# Side-chain changes at the interface of a nanobody and a histidine triad protein

The nanobody covered a surface built mostly from loops on a histidine triad domain protein from Erysipelothrix. The site ran from a largely nonpolar patch around an N-terminal helix to a pocket where loop and strand residues brought histidines and hydrophobic side chains together.

Target sequence: MTLFEKIINREIPAKIIWEDEDVIAFLDISQATQGHTLVVPKLATESVLTATPEVVSKVNCTAQMLSLKLMETFGATGVNILTNANEVSGQTVPHYHVHVIPRYDTDELKFVPLQKDHDLDAVYKTYQEKNLTF

Starting nanobody sequence: EVQLVESGGGVVQPGGSLRLSCAASGFLLILFDNYWYRQAAGIERELIASIKVSEKIDYVDSVKGRFTISRDNSENTMYLQMNSLRAEDTGLYYCAAKQPTDFPGVKVPEYWGQGTLVTVSS

Predicted starting complex, target first:
């Protein structure tokens, strides 16, 4: 049972701001910015990579709706909508969740790559050589 | 208002056992990554056991099979059961907590107890 399943079952407290049959949304305790919210499917799956398209759609539509509401409520002028898949990408709870992060200023949250030596042409060549199909 | 308080340290002979407690107030341990560290004289503080919000439990190799981390959520208290103690386990034991985050940032726990002394000597 994941931490978020315990929240869904009311076994531990959270500041729940929205809920329907399939999705729950509650404030992230860290508040990276004012109003930072998690949008979580009630059907537990490890990440976006393991969720069905139906669950992905429901979670993201809820994130869109809450983004607009949170911008209005807190006066935010932008939003980051983010999901991390697997520990290497920063996922701390192995239950699919989407961050809704209202933005008020350009310097309150920074996504800065550490390495800039990737050759675009070489990357594209690898893609072509691997014959990836979708 | 946020506090971590260790207890249960003491003097014990090699092969003995101790159980350390870490009581939290002002926050819920289950919402945080929880850690035990130890520090022997003249040595850097060493992470020895953790229980994450994912419920993943990890130990440093030197304590695997001898130490057990656990948590009682109803008491908001974390424990370290230490069995088969050795002279090299002597040190100051700290509990610590880190708010989990999906973002890059400081990896060092924000909240620390004052430590409880464990002495293993014959």
């Amino acid at each position: 049972m994941t931490l978020f399943e315990k929240i869904i079952n009311r076994e531990i407290p959270a500041k729940i701001i929205w809920e329907d049959e399939d999705v729950i949304a509650f404030l992230d305790i860290s508040q990276a910015t004012q109003g930072h919210t998690l949008v979580v499917p009630k059907l537990a799956t490890e990440s976006v990579l393991t969720a069905t398209p139906e669950v992905v759609s429901k979670v993201n539509c809820t994130a869109q709706m809450l983004s607009l509401k949170l911008m209005e409520t807190f006066g935010a002028t932008g939003v980051n909508i983010l999901t991390n898949a697997n520990e290497v990408s920063g996922q701390t709870v192995p239950h699919y969740h989407v961050h809704v992060i209202p933005r008020y200023d350009t310097d309150e949250l920074k996504f800065v790559p550490l390495q800039k030596d990737h050759d675009l042409d070489a990357v594209y060549k690898t893609y072509q050589e691997k014959n990836l199909t979708f | 208002e946020v506090q971590l308080v260790e207890s249960g340290g003491g003097v014990v002979q090699p092969g003995g056992s101790l159980r350390l407690s870490c009581a939290a107030s002002g926050f819920l341990l289950i919402l945080f990554d929880n850690y035990w560290y130890r520090q022997a004289a003249g040595i850097e503080r060493e992470l020895i056991a953790s229980i994450k919000v994912s419920e993943k439990i990890d130990y440093v190799d030197s304590v695997k099979g001898r130490f057990t981390i656990s948590r009682d959520n109803s008491e908001n208290t974390m424990y370290l059961q230490m069995n088969s103690l050795r002279a090299e386990d002597t040190g100051l034991y700290y509990c610590a907590a880190k708010q989990p985050t999906d973002f890059p940032g400081v990896k060092v726990p924000e909240y620390w107890g004052q430590g409880t002394l464990v002495t293993v000597s014959s």

None of these binders was made or assayed, and all structures and outcomes were computed. Residues were numbered sequentially along each chain, without an antibody numbering scheme. Each trial was built on and compared with the reference, the best design up to that point, which was initially the starting nanobody.

## Polar contacts and the N-terminal patch

Trial 1 made the change D102N in CDR3. The binder's Asp102 had formed hydrogen bonds with target Thr92, His97 and His99, lain against Gly90 and bonded to Asn84 through its own backbone. For this binder, D102N was predicted to hinder binding. The variant could not be placed reliably on the target. Asparagine has nearly the shape of aspartate but no charge, which suggested that this site favored a carboxylate.

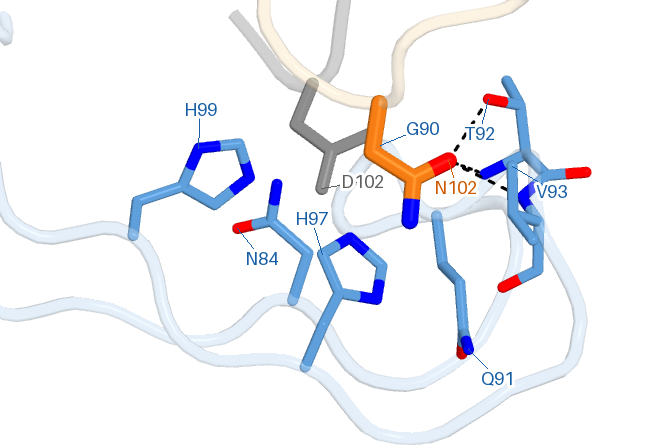
D102N near target Asn84, Thr92, His97 and His99, with the old side chain in gray, the new one in orange and target residues in blue. Here and below, any dashes link polar atoms that lie close in one sampled model; the text follows the consensus of the predictions, so the two can differ.

Trial 2 introduced E55G in CDR2, where the binder's Glu55 had formed a salt bridge with Lys6 of the target helix. With E55G introduced, the computed affinity for the target fell. No dependable pose emerged. Glycine probably gave up the salt bridge without supplying any contact in its place.

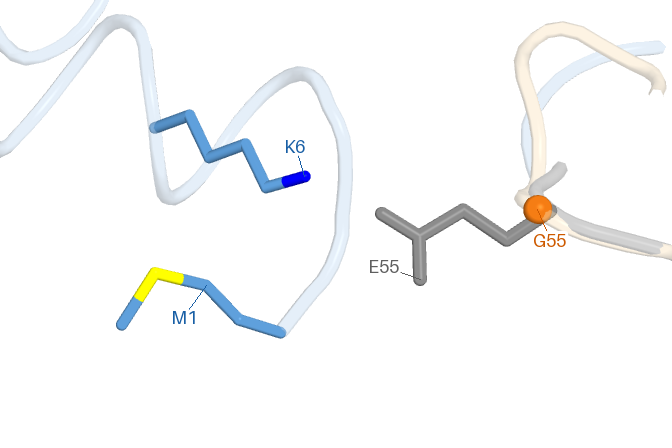
E55G, laid onto the reference pose, beside target Met1 and Lys6.

Trial 3 tested L31F in CDR1, at a leucine that had rested against target Leu3. Relative to the reference, predicted binding was weaker. The position of this variant was uncertain, but since both side chains are hydrophobic, the likelier difficulty was the size and flat shape of the ring.

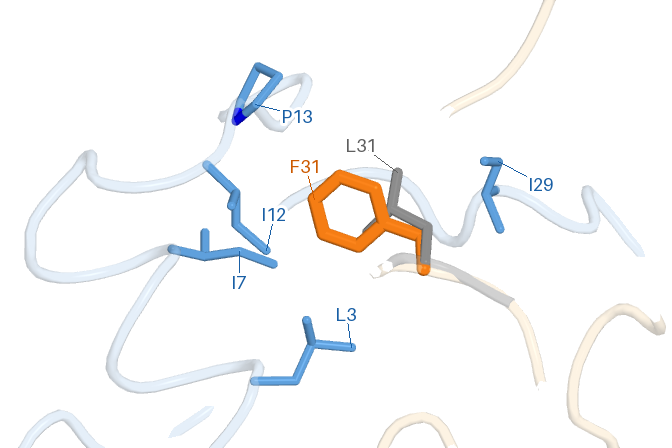
L31F, superimposed on the reference pose, among target Leu3, Ile7, Ile12, Pro13 and Ile29.

## CDR3 and the histidine pocket

Trial 4 combined E55Q/D102S, replacing the binder's glutamate that paired with target Lys6 and its aspartate that bonded to target Thr92, His97 and His99. All told, the variant was expected to bind more weakly. Its contacts could not be assigned. Both changes removed a negative charge from a polar contact, and their effects could not be separated.

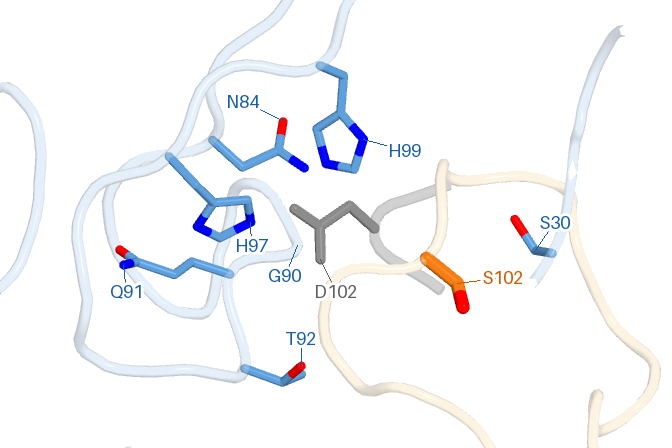
D102S with target Ser30, Asn84, Thr92, His97 and His99.

Trial 5 applied D102T/F103D. Next to the hydrogen-bonded Asp102, the binder's Phe103 had sat among target Ala32, His36, Leu82, Ile101 and Phe111. For this binder, the pair hindered modelled binding, and no trustworthy pose was found. An acid moved one position along would face mostly nonpolar surroundings, although losing the carboxylate at 102 might have been sufficient to explain the result.

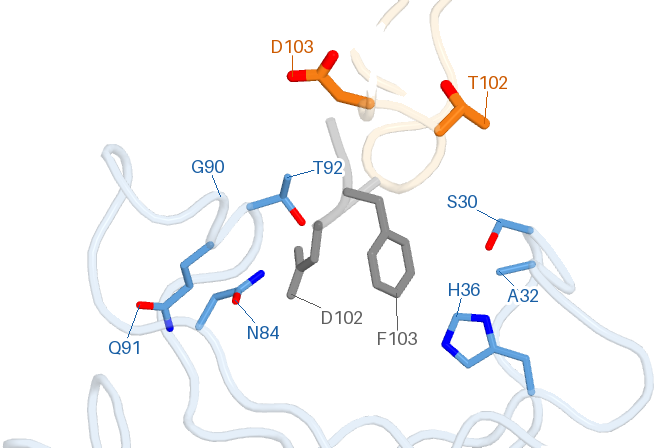
D102T/F103D, laid onto the reference pose, near target Ala32, His36, Asn84 and Thr92.

Trial 6 altered the same phenylalanine alone, with F103W, in the recess lined by target Leu82, Ile101 and Phe111. With tryptophan introduced, predicted affinity fell. The complex was poorly defined. Tryptophan preserves aromatic character, so its larger ring system may simply have exceeded the space available.

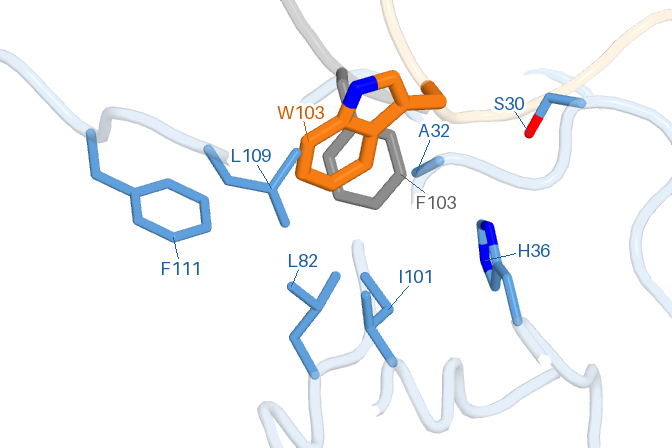
F103W among target Ala32, His36, Leu82, Ile101, Leu109 and Phe111.

Trial 7 made D102Q at the binder's contact with target Thr92, His97 and His99. Against the reference, computed binding was weaker, again without a reliable pose. Glutamine reaches farther than asparagine and can also form hydrogen bonds, so the shortfall of both amides pointed to the missing charge. The starting nanobody remained the reference.

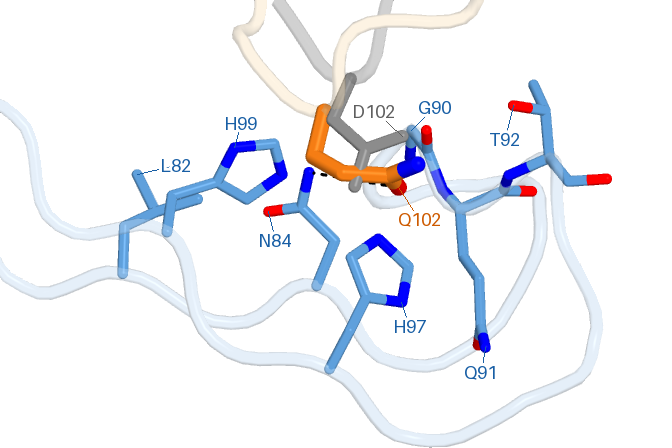
D102Q beside target Asn84, Gln91, Thr92, His97 and His99.

## CDR2, the helix and the hydrophobic recess

Trial 8 introduced E55F/K56N/F103I. The binder's Glu55 had paired with target Lys6, its Lys56 had only grazed target Glu87, and its Phe103 had filled the hydrophobic recess. All told, the variant was predicted to bind far more strongly, and it became the reference with all three changes carried forward.

In the new model, binder Phe55 lay across target Thr2, Leu3 and Lys6, binder Asn56 formed a hydrogen bond with target Glu87, and binder Ile103 touched only target Ile101. Elsewhere, binder Phe32, Val53 and Pro104 gained contact with target Ile29, Val93 and Phe111, respectively, while binder Asp102 drew away from target Gly90. Burial of nonpolar surface on the helix was a plausible contributor, but this trial alone could not apportion the gain.

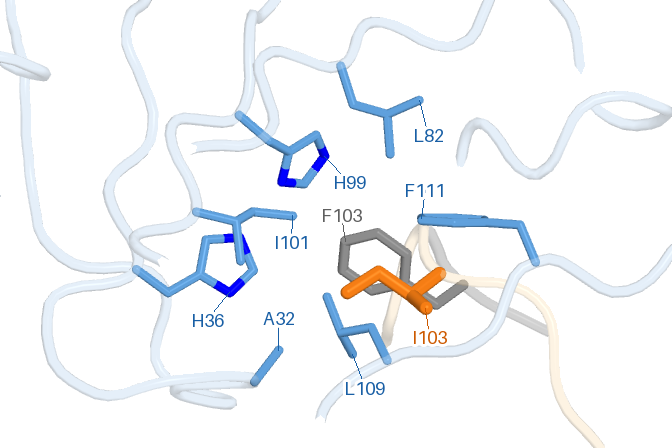
F103I with target Ala32, His36, Leu82, Ile101 and Phe111.

Trial 9 tested F55E, returning glutamate to the position where phenylalanine had covered target Thr2, Leu3 and Lys6. For this binder, F55E was predicted to hinder binding severely. The salt bridge to target Lys6 re-formed, while binder Ile30 lost contact with that lysine. Because Asn56 and Ile103 stayed in the binder, this comparison isolated position 55. Covering the helix with a ring appeared to be worth much more than a charge pair that had to compete with water.

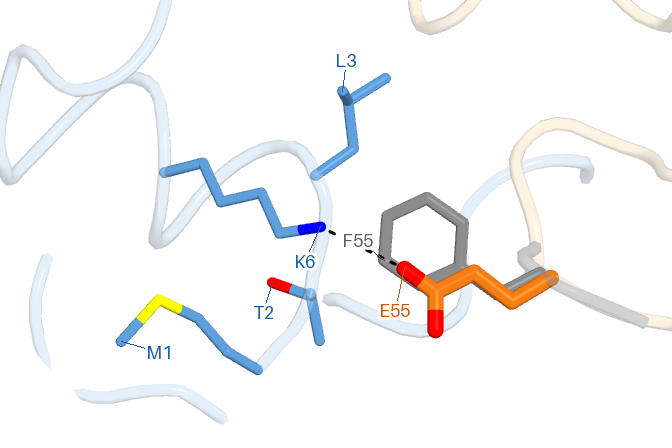
F55E next to target Met1, Thr2, Leu3 and Lys6.

## Contacts across the three binding loops

Trial 10 combined I30L/S54F. The binder's Ile30 had leaned on target Lys6 and Ile12, and its Ser54 had made marginal contact with target Thr92 and Pro94. With both changes introduced, computed affinity fell sharply, and the binder had no well-defined placement. Altered branching at 30 could have disturbed packing, or the ring at 54 could have crowded the target loop; neither was tested alone.

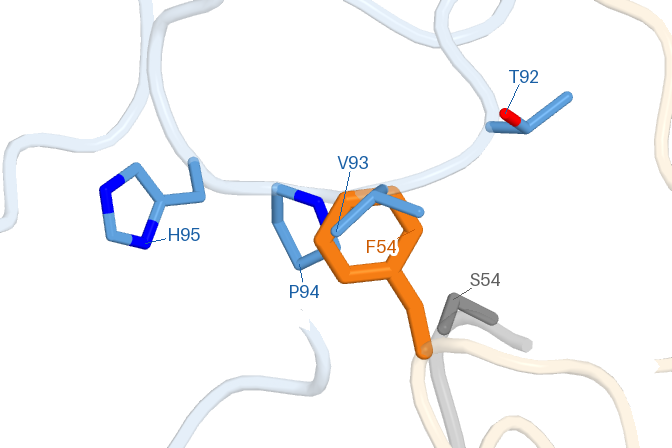
S54F, superimposed on the reference pose, near target Thr92, Val93, Pro94 and His95.

Trial 11 applied F55G/P104M, replacing the ring that covered target Thr2, Leu3 and Lys6 and the proline that met target Phe111. Compared with the reference, predicted binding was far weaker. No credible pose was available to show new contacts. In light of trial 9, removing the binder's Phe55 could have accounted for the loss, leaving the effect of methionine unknown.

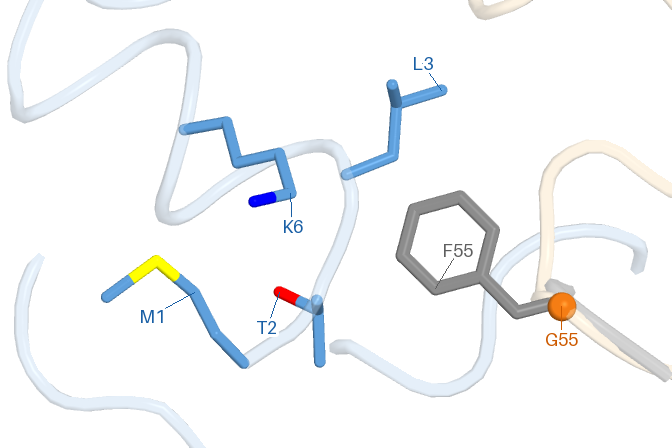
F55G, laid onto the reference pose, with target Met1, Thr2, Leu3 and Lys6.

Trial 12 made D102Y, at the aspartate that still bonded to target Asn84, Thr92, His97 and His99. Overall, the variant was expected to bind far more weakly. It could not be positioned with confidence. Tyrosine removed the charge and probably added more bulk than this polar part of the pocket could accept.

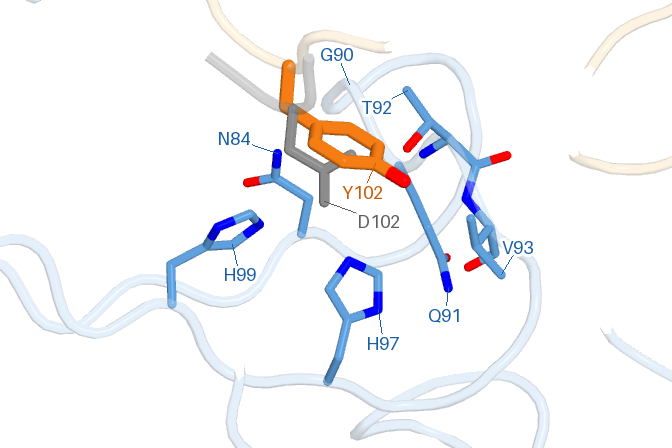
D102Y, overlaid on the reference pose, among target Asn84, Gly90, Thr92, His97 and His99.

Trial 13 introduced L31K, where the binder's leucine now contacted target Leu3 and Ile12. For this binder, L31K greatly hindered modelled binding. The pose was unresolved, but burying a charge against aliphatic side chains would likely be costly. Together with L31F, the result suggested that this position needed both nonpolar character and moderate size.

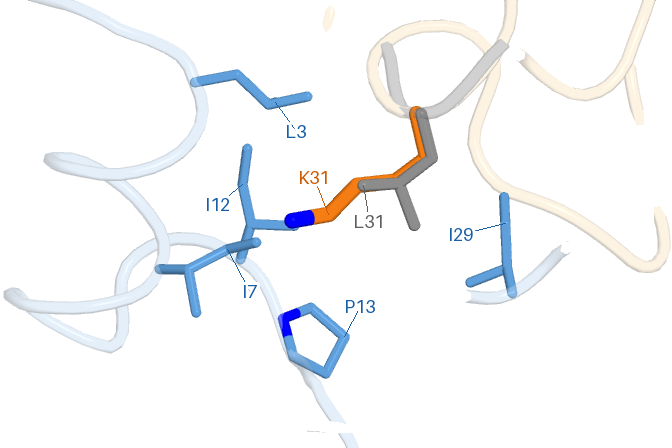
L31K, laid onto the reference pose, near target Leu3, Ile7, Ile12 and Ile29.

## The rim and interior of the pocket

Trial 14 tested P104W in CDR3, at the proline that rested on target Phe111. With P104W introduced, predicted affinity rose, and the variant became the reference. The tryptophan itself only brushed target Ser89 and Gly90, which hardly explained the gain. Binder Ile103, however, now reached target Leu82 and His99, while binder Phe32 left target Ile29. The benefit may have been indirect, through a shift in how CDR3 sat in the pocket.

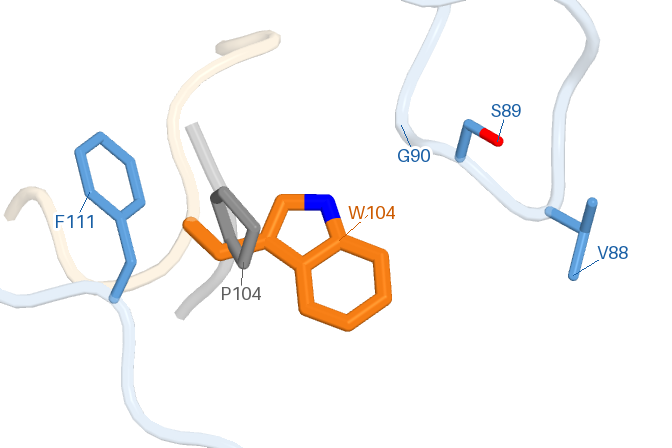
P104W beside target Val88, Ser89, Gly90 and Phe111.

Trial 15 made N56K in CDR2, where the asparagine had only a glancing contact with target Glu87 in the current reference. Against that reference, computed binding was weaker. The lysine found no lasting partner, despite a charge complementary to the glutamate. Binder Ile103 lost contact with target Leu109, and binder Phe32 regained target Ile29. The short, neutral amide seemed to suit this edge better, although such faint contacts did not establish why.

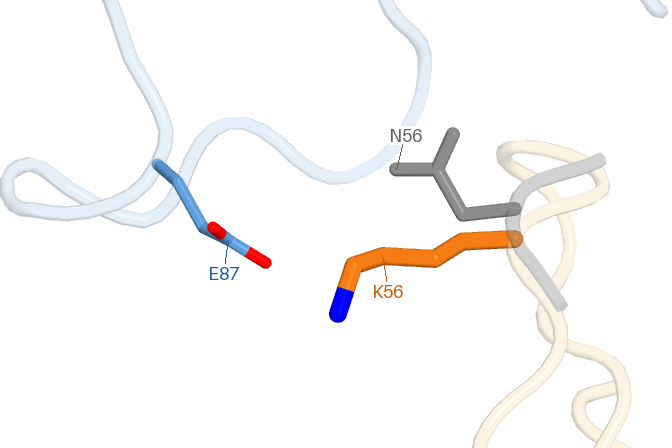
N56K and target Glu87.

Trial 16 introduced Q99L in CDR3, at a glutamine that lay against target Ile29. All told, the Q99L variant was predicted to bind more strongly, and it replaced the reference. The leucine contacted both Ile29 and Ser30 of the target, and binder Leu31 exchanged its contact with target Ile12 for one with Ile29. A nonpolar side chain probably covered that isoleucine better than an amide had.

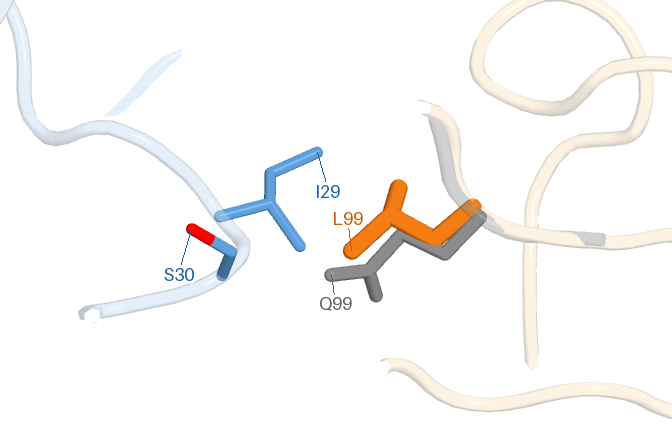
Q99L with target Ile29 and Ser30.

Trial 17 combined D102E/W104P. The binder's Asp102 had retained its hydrogen bonds to target Asn84, Thr92, His97 and His99, whereas its Trp104 had no persistent contact with the target. For this binder, the pair was predicted to help binding, and both changes were kept.

Binder Glu102 preserved the aspartate's hydrogen bonds, added a side-chain bond to target Asn84, and fitted against target Gly90, Gln91 and Thr92. Binder Pro104 returned to target Phe111, and binder Ile103 gained target Ala32 and His36. The longer acid plausibly filled the pocket better while retaining the charge. Proline had ranked below tryptophan in trial 14, which pointed toward glutamate as the source of the gain, but D102E was not tested alone and the changes may have acted together.

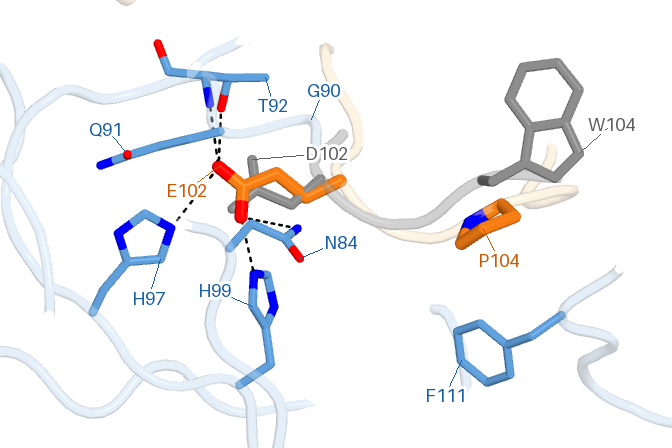
D102E/W104P among target Asn84, Gly90, Gln91, Thr92, His97, His99 and Phe111.

## The whole interface

The best design overall came from trial 17 and differed from the start by E55F/K56N/Q99L/D102E/F103I. It ranked far above the starting nanobody in predicted binding, and its interface was modelled with confidence.

Final nanobody sequence: EVQLVESGGGVVQPGGSLRLSCAASGFLLILFDNYWYRQAAGIERELIASIKVSFNIDYVDSVKGRFTISRDNSENTMYLQMNSLRAEDTGLYYCAAKLPTEIPGVKVPEYWGQGTLVTVSS

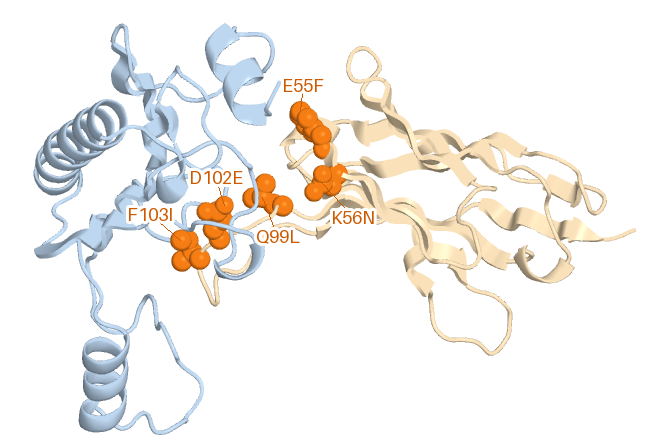
The final complex, with the target in pale blue, the binder in pale orange and the side chains that differ from the start as orange spheres.

The predictions favored an acidic anchor surrounded by well-fitted hydrophobic contacts. Binder position 102 supplied the anchor, a carboxylate directed at target Thr92, His97 and His99, with glutamate in the best design. On the target helix, phenylalanine at binder position 55 was strongly preferred to a salt bridge. Leucines at binder positions 31 and 99 suited the patch formed by target Leu3, Ile12 and Ile29. Isoleucine at binder position 103 occupied the hydrophobic recess, although its own contribution was never isolated. At the binder's periphery, asparagine was preferred to lysine at 56, and both proline and tryptophan appeared at 104 in improved designs.

The predictions argued against neutral residues at binder position 102, tryptophan at 103, glycine at 55, and lysine or phenylalanine at 31. An acid at 103 and a bulky ring at 54 were also suspect, though each was seen only alongside another change.